# Design review of an antibody Fv against a Gordonia deaminase

This site on 2-iminobutanoate/2-iminopropanoate deaminase from Gordonia mixes small hydrophobic side chains with many acidic ones. Its helices and loops place valines, alanines and a leucine among aspartates and glutamates, so a binder has to cover nonpolar surface without leaving nearby carboxylates cut off from both water and polar partners.

Target sequence: MSRVRLNGSAALHDGGFAYSATVAPGPLLFTAGISPLDADGVVEAPGDVVAQTRKCLQNLSVVLAEQGASMADIAKLTIYVAERLQVDLSVAWDAVVAEFGSEIPPAMMLGVTVLPYDEQVVEIEAIAAPGRG

Starting Fv: VH: DVQLQESGPSLVKPSQTLSLTCSVTGDSITSQYWSWIRKFPGNRLEYMGYVNPRGYTYYNPSLKSRISITRDTSKNQYYLDLNSVTTEDTATYYCANYLRPYWGQGTLVTVSA VL: DIVLTQSPATLSVTPGNSVSLSCRASQSIGAALHWYQQKSHESPRLLIKYAFLLESGIPSRFRGRGRGTRFRLSINSVETEDFGMYFCQQSYDVLLTFGGGTKLEIK

Backbone model:
């Protein structure tokens, strides 16, 4: 049984994601900011929000798996997009929906000015609760 | 509402460049991701690529050596150039919004000697 | 490339009966599967996004389901306007790919 229970809202508009997550007692896994780097440490698909969001999610899955967790164990997701337009956030969100379907954890997506690698436009971090509760 | 309309020649000779225009109304060309998609005889659809708001492009790897997607923001148009065409490039070409419901009517381009 | 395989290639049905169309992905694509209808001489029309989300203006007799590698589109009580081609399309990868289509025709 998952330690993460996703909660909607009875009062608020359905945003397409869980508004909160309740986590049963146990360890928490905090990831670093996950960048869209390939195996050689090079930013994949320079300047491409669509491709970089998918790469960040793939890299996040690897980081979680190395600690015995999966994407289903995520209790909180934060996506940073270094672009200027709402459409850039929208196409990044498409990749999140594609990954999670109807089971999107509490998520925050922000436009930011700059990210640390040249041509990087997306970064993702997560808090997960691996194990069974 | 957003509307897209393809225009260009209906016949192109082998080895030439296929050039198409998509005219967009109801939204700015610089505020969306705009795509080209083609449908071959026999109903096979192929995604060709997109251009994003900053002018960055993504191309289908199978076409990358031959394809160019560009735009003219003053005309609110974006373009497809496909170089070195063969009869296998005969298809109906669609402009479309990336992962959104807006599609043009499509234009048939025949590649023939 | 992610290959989508649709079956059957052709499905004959009497109006009023229900049908189910299949789409299978060559790898897991989560919920990133979309369904289009295309009638003769028209552009594709989006019916369902993300396996199950019905697009605005699409009748509720259309229903999608699936996750991972196996997806289905159901049409409850087929109407005469429903005949045409149906395509699945994945968006899990940046390179969008389409299935080969299912032709829904009157029996």
């Amino acid at each position: 049984m998952s330690r993460v229970r996703l909660n909607g809202s009875a009062a608020l508009h359905d945003g397409g994601f869980a508004y909160s997550a309740t986590v049963a007692p146990g360890p928490l896994l905090f990831t670093a900011g996950i960048s869209p780097l390939d195996a050689d440490g090079v930013v994949e698909a320079p300047g491409d929000v669509v491709a970089q969001t998918r790469k960040c999610l793939q890299n996040l899955s690897v980081v979680l798996a190395e600690q015995g967790a999966s994407m289903a164990d995520i209790a909180k997701l934060t996506i940073y997009v270094a672009e200027r337009l709402q459409v850039d956030l929208s196409v990044a969100w498409d990749a999140v929906v594609a990954e999670f379907g109807s089971e999107i954890p509490p998520a925050m997506m922000l436009g930011v000015t700059v990210l640390p690698y040249d041509e990087q436009v997306v970064e993702i971090e997560a808090i997960a609760a691996p194990g069974r509760g | 509402d957003v509307q897209l309309q393809e225009s260009g020649p209906s016949l192109v000779k082998p080895s030439q460049t296929l050039s198409l225009t998509c005219s967009v109304t109801g939204d700015s060309i610089t505020s969306q991701y705009w795509s080209w998609i083609r449908k071959f005889p026999g109903n096979r659809l192929e995604y060709m690529g997109y251009v994003n708001p900053r002018g960055y492009t993504y191309y289908n790897p199978s076409l990358k050596s031959r394809i160019s997607i560009t735009r003219d923001t003053s005309k609110n148009q974006y373009y497809l150039d496909l170089n070195s065409v063969t009869t296998e490039d005969t298809a109906t070409y669609y402009c479309a919004n990336y992962l959104r419901p807006y599609w043009g009517q499509g234009t048939l381009v025949t590649v023939s000697a | 490339d992610i290959v989508l395989t649709q079956s059957p290639a052709t499905l004959s049905v009497t109006p009023g009966n229900s049908v189910s169309l299949s789409c299978r992905a060559s790898q897991s694509i989560g919920a990133a599967l979309h369904w289009y209808q295309q009638k003769s001489h028209e552009s594709p029309r989006l019916l369902i996004k993300y396996a199950f989300l019905l697009e605005s203006g699409i009748p509720s007799r259309f229903r999608g389901r699936g996750r991972g590698t196996r997806f289905r589109l159901s049409i409850n009580s087929v109407e005469t306007e429903d005949f045409g081609m149906y395509f699945c399309q994945q968006s899990y990868d940046v390179l969008l790919t389409f299935g080969g289509g299912t032709k829904l025709e009157i029996k």

The structures and binding outcomes described here are all predictions, and none of the binders was made or tested. Residues are numbered sequentially along each chain, and binder residues are marked VH or VL.

In the starting model, VH covered target Val50 and the stretch from Glu83 to Asp94, while VL lay against target Ala98 and its neighbours and reached target Arg54 through CDR-L3. This design was the first running best, and each trial was built on the running best of its time.

1. The VH Tyr33 to Met variant was predicted to bind far less tightly than the running best. In CDR-H1, the tyrosine had rested against target Val50, Val87 and Val91 and hydrogen-bonded to Asp88. With methionine, the complex could not be modelled with confidence. A flexible chain with no hydroxyl was probably a poor substitute for a ring that served both nonpolar and acidic neighbours.

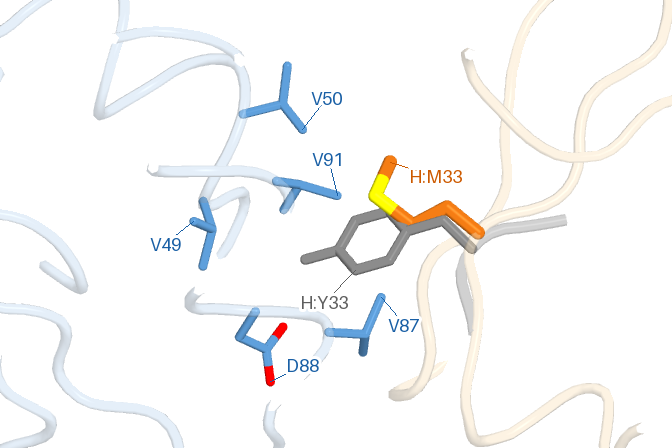
VH Tyr33 to Met, with the old side chain in gray, the new one in orange, and target residues including Val50, Val87, Asp88 and Val91 in blue. Throughout, dashed lines are the polar contacts of just the one model drawn; only those that persist from model to model count as bonds in the text.

2. VH Ser31 to Arg together with VL Gly30 to Lys gave what was predicted to be a better binder. VH position 31, in CDR-H1, only grazed target Leu85 and Val87 before and after. In CDR-L1, the glycine had just brushed target Ala98, whereas the lysine lay against Glu99 and formed a salt bridge with it. That charge pair is a plausible explanation, but neither mutation was tried alone. Both were carried forward.

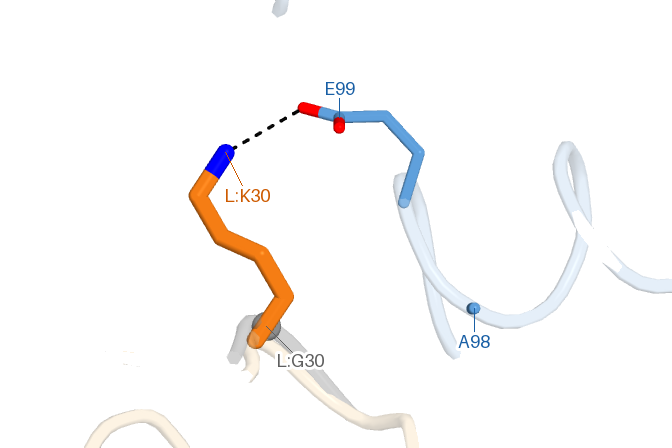
VL Gly30 to Lys, with target Ala98 and Glu99.

3. Modelled with the target, the VH Tyr33 to Pro variant appeared to be a much weaker binder. No reliable arrangement of the complex emerged. Proline could hardly replace the tyrosine's cover over the target valines, has no side-chain donor for target Asp88, and may also have distorted the loop.

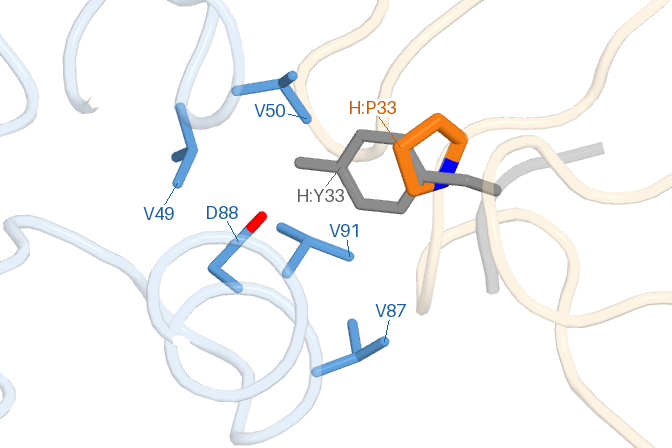
VH Tyr33 to Pro, with target Val50, Val87, Asp88 and Val91.

4. Predicted affinity for the VH Arg54 to Tyr variant stayed about the same. This CDR-H2 arginine had formed a salt bridge with target Glu83. Tyrosine instead hydrogen-bonded to target Glu83 and Asp88 and packed against both and Leu85, while VL Tyr50 lost its packing against target Asp94. The gains and losses seem to have balanced, and the arginine stayed.

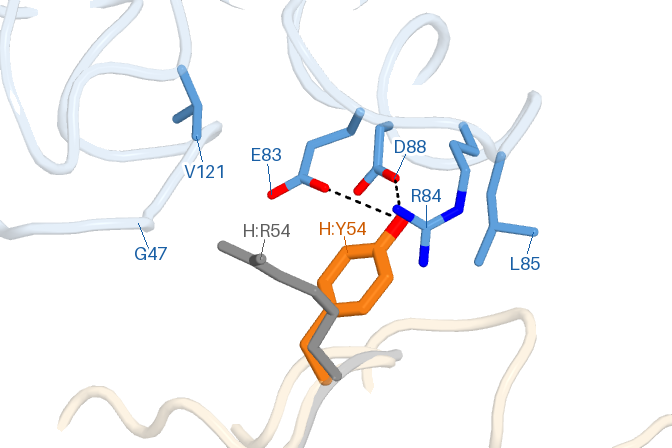
VH Arg54 to Tyr, with target Glu83, Leu85 and Asp88.

5. Calculations indicated that VH Tyr50 to Asn combined with VH Arg100 to Lys strongly disfavored complex formation. The CDR-H2 tyrosine had hydrogen-bonded to target Asp48 and leaned on Val50, but asparagine made no lasting contact. The CDR-H3 arginine had a hydrogen bond to target Ser90 and a salt bridge to Asp94, but lysine only skimmed Ser90. Packing against target Ala98 also shifted from VL Ala32 to VL Ala31. This trial alone could not divide the cost between the mutations.

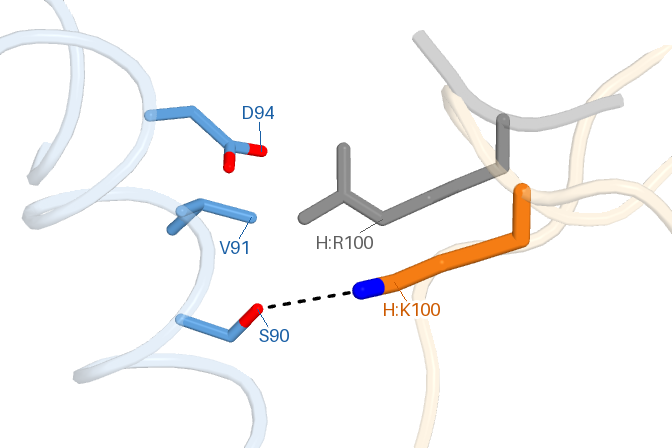
VH Arg100 to Lys, with target Ser90, Val91 and Asp94.

6. Once VH Tyr56 to Lys was introduced, modelled binding became neither tighter nor weaker. This CDR-H2 position traded packing against target Gly47 for a salt bridge with Glu119. Elsewhere, VH Arg54 gained a salt bridge to target Asp88, and VL Tyr50 stopped packing against target Asp94. The new charge pairs may have done little more than repay the cost of displacing water, and the mutation was not kept.

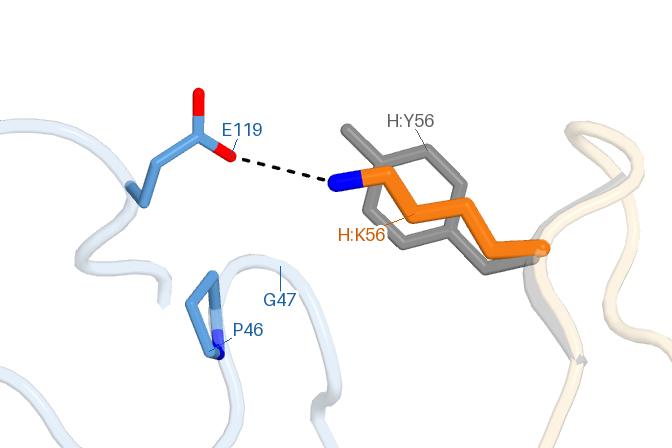
VH Tyr56 to Lys, with target Pro46, Gly47 and Glu119.

7. The VH Tyr50 to Met variant was predicted to bind less tightly than the running best. Methionine held neither the hydrogen bond to target Asp48 nor the contact with Val50. The loss spread, as VH Tyr33 and VH Tyr98 came off target Val50 and VL Val94 came off target Ala51. Since asparagine had also failed to engage here, the tyrosine probably helped seat this whole part of the interface.

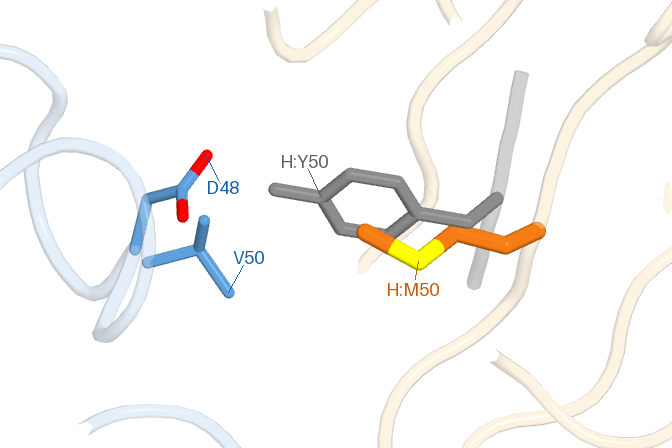
VH Tyr50 to Met, with target Asp48 and Val50.

8. VH Tyr33 to Phe gave what was expected to be a poorer binder. The ring still covered target Val50, Val87 and Val91, and it touched Asp88 but could no longer hydrogen-bond to it. Because only the hydroxyl was removed, the result suggests that this carboxylate needed a polar partner. The ring apparently counted too, as methionine and proline had cost more.

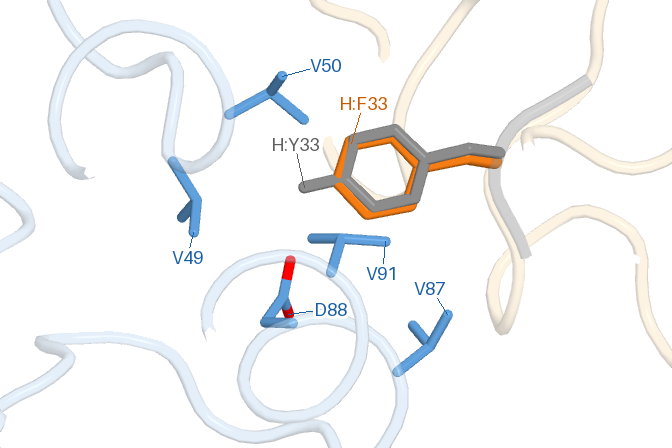
VH Tyr33 to Phe, with target Val50, Val87, Asp88 and Val91.

9. In the modelled complex, the VH Arg100 to Asn variant seemed little different as a binder. The hydrogen bond to target Ser90 and the salt bridge to Asp94 disappeared, and asparagine found no stable partner. However, VH Tyr33 gained packing against target Asp88 and VH Tyr98 against target Val91, which may have compensated. The arginine stayed, but this tolerance and trial 7 point to VH Tyr50 as the likelier source of the loss in trial 5.

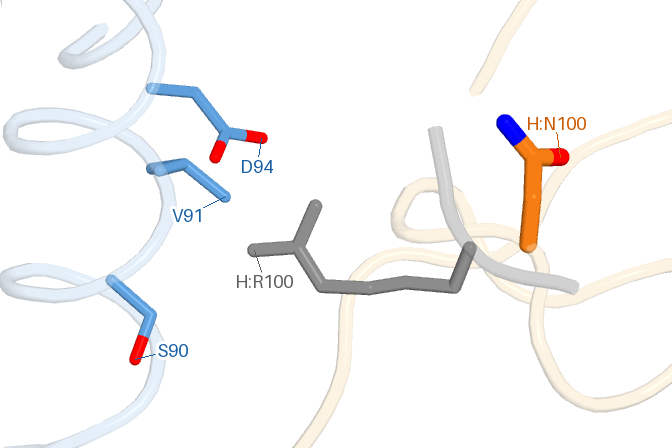
VH Arg100 to Asn, with target Ser90, Val91 and Asp94.

10. Predicted affinity for the VH Arg31 to Glu variant was essentially unchanged. Arginine had made only glancing contact with target Leu85 and Val87, and glutamate settled against Leu85. Tolerance of a charge reversal suggests that charge mattered little here, and indirectly supports VL Lys30 as the useful part of trial 2. The running best kept its arginine.

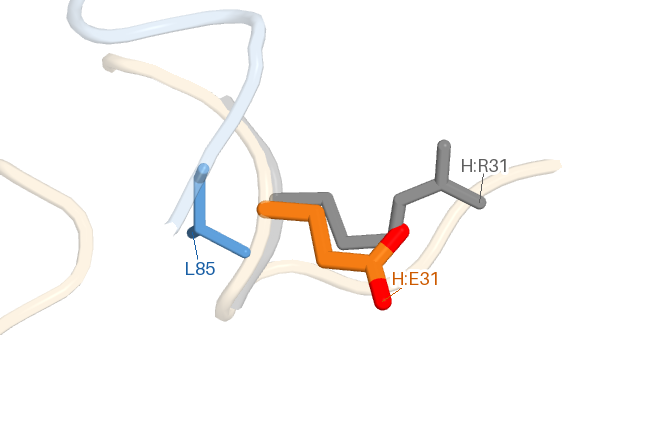
VH Arg31 to Glu, with target Leu85.

11. Calculations indicated that VL Asp93 to Leu was roughly neutral toward complex formation. Both residues at this CDR-L3 position scarcely reached target Arg54, which was held by backbone hydrogen bonds from VL Ser91 and VL Tyr92. The side chain was probably too peripheral to matter, and the aspartate remained.

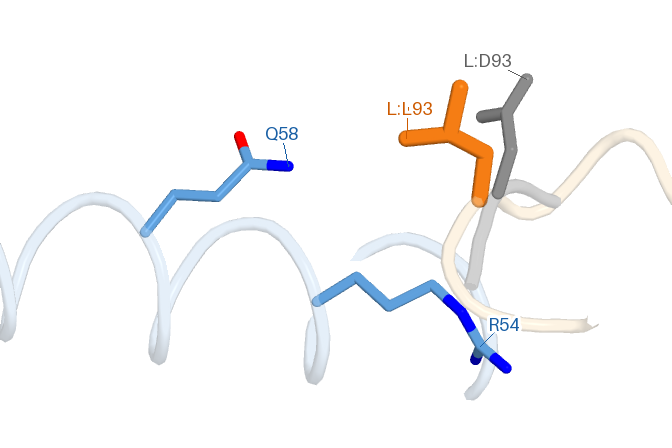
VL Asp93 to Leu, with target Arg54 and Gln58.

12. Once VL Phe52 to Asp was introduced, predicted binding became tighter. The CDR-L2 phenylalanine had lain against target Gly101 and Ser102, whereas aspartate made no persistent contact. VL Tyr50 also lost its hydrogen bond and packing with target Asp94. These changes, all losses, do not explain the improvement. The mutation joined the running best.

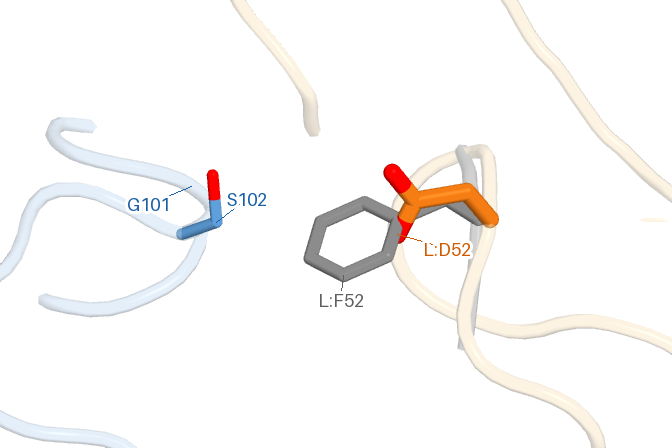
VL Phe52 to Asp, with target Gly101 and Ser102.

13. The VL Ala32 to Gly variant was predicted to bind far more tightly than the running best. In CDR-L1, alanine had packed against target Ala98, and glycine instead made a backbone-to-backbone hydrogen bond with it. VL Tyr50 regained its hydrogen bond to target Asp94, and VH Tyr98 gained contact with target Val91. Removing the methyl group probably gave the loop the room or flexibility to fit the helix more closely. The mutation was carried forward.

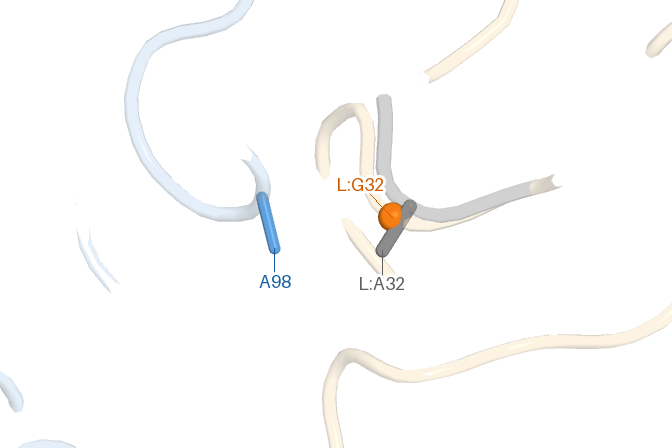
VL Ala32 to Gly, with target Ala98.

14. VL Tyr50 to His gave what was computed to be a poorer binder. Histidine at this CDR-L2 position preserved packing against target Val97 and Ala98 and touched Asp94, but the hydrogen bond to Asp94 was gone. A new salt bridge from VL Lys49 to target Asp94 and new packing of VL Tyr92 against target Arg54 did not make up the difference. The tyrosine's longer reach and larger ring probably suited this helix better.

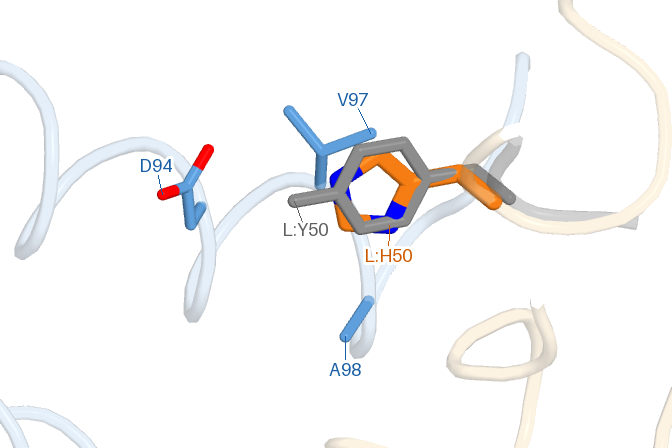
VL Tyr50 to His, with target Asp94, Val97 and Ala98.

15. Modelled with the target, the variant combining VH Tyr33 to Arg and VL Ala31 to Gly appeared to be a much weaker binder. Its placement was too uncertain to assign contacts. The tyrosine had joined the target valines to Asp88, and the alanine had shared a backbone hydrogen bond with target Ala98. Earlier trials make loss of the tyrosine the main suspect, although the glycine's effect was not isolated.

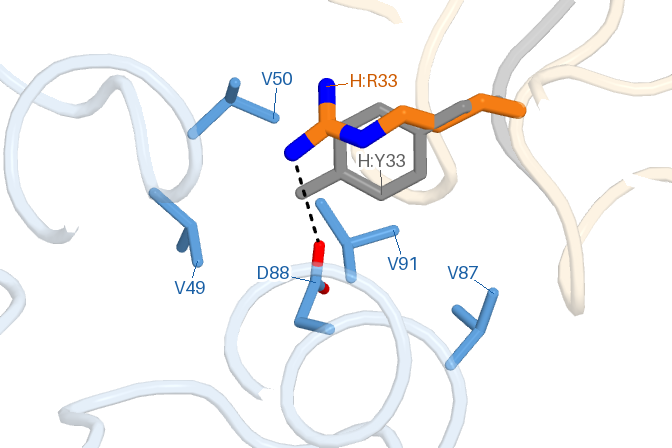
VH Tyr33 to Arg, with target Val50, Val87, Asp88 and Val91.

16. Predicted affinity for the VH Pro53 to Leu variant fell sharply. Proline had rested on target Leu85, and leucine reached both Leu85 and Val87, so the contacts do not account for the drop. Proline may have held CDR-H2 in a useful shape, or leucine may have crowded the interface.

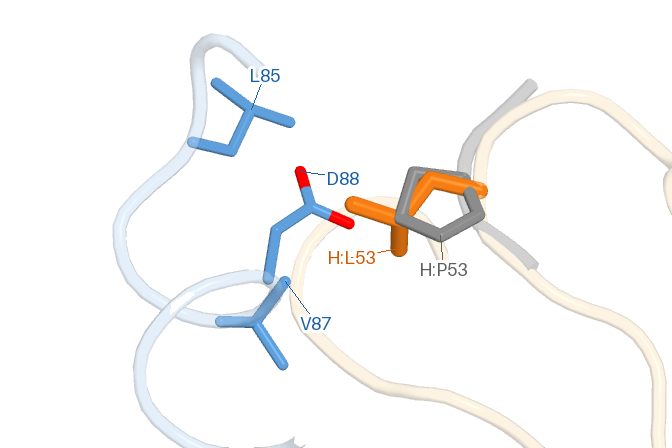
VH Pro53 to Leu, with target Leu85, Val87 and Asp88.

The best design overall came from trial 13 and carried VH Ser31 to Arg, VL Gly30 to Lys, VL Ala32 to Gly and VL Phe52 to Asp. It was predicted to bind far better than the start, and its interface was modelled with confidence.

Final Fv: VH: DVQLQESGPSLVKPSQTLSLTCSVTGDSITRQYWSWIRKFPGNRLEYMGYVNPRGYTYYNPSLKSRISITRDTSKNQYYLDLNSVTTEDTATYYCANYLRPYWGQGTLVTVSA VL: DIVLTQSPATLSVTPGNSVSLSCRASQSIKAGLHWYQQKSHESPRLLIKYADLLESGIPSRFRGRGRGTRFRLSINSVETEDFGMYFCQQSYDVLLTFGGGTKLEIK

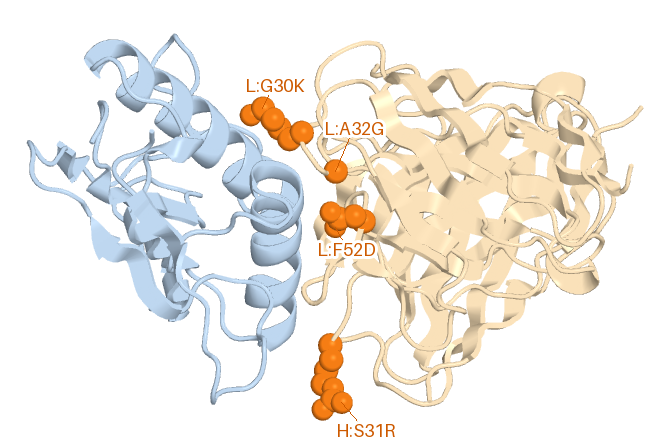
The whole final complex, with the target in pale blue, the binder in pale orange, and side chains that differ from the start as orange spheres.

The predictions favor tyrosines where this target sets a carboxylate beside small hydrophobic residues. VH Tyr33 paired with target Asp88 while covering Val50, Val87 and Val91. VH Tyr50 did the same for target Asp48 and Val50, as did VL Tyr50 for target Asp94, Val97 and Ala98. The predictions also favor glycine at VL 32 for backbone bonding to target Ala98, proline at VH 53, and probably lysine at VL 30 opposite target Glu99. Aspartate was preferred to phenylalanine at VL 52, for unclear reasons.

VH positions 31, 54, 56 and 100 and VL position 93 each tolerated a substitution without predicted benefit. The models argue against replacing the three tyrosines or the proline, and against assuming that an extra salt bridge or a larger hydrophobic side chain will by itself tighten binding.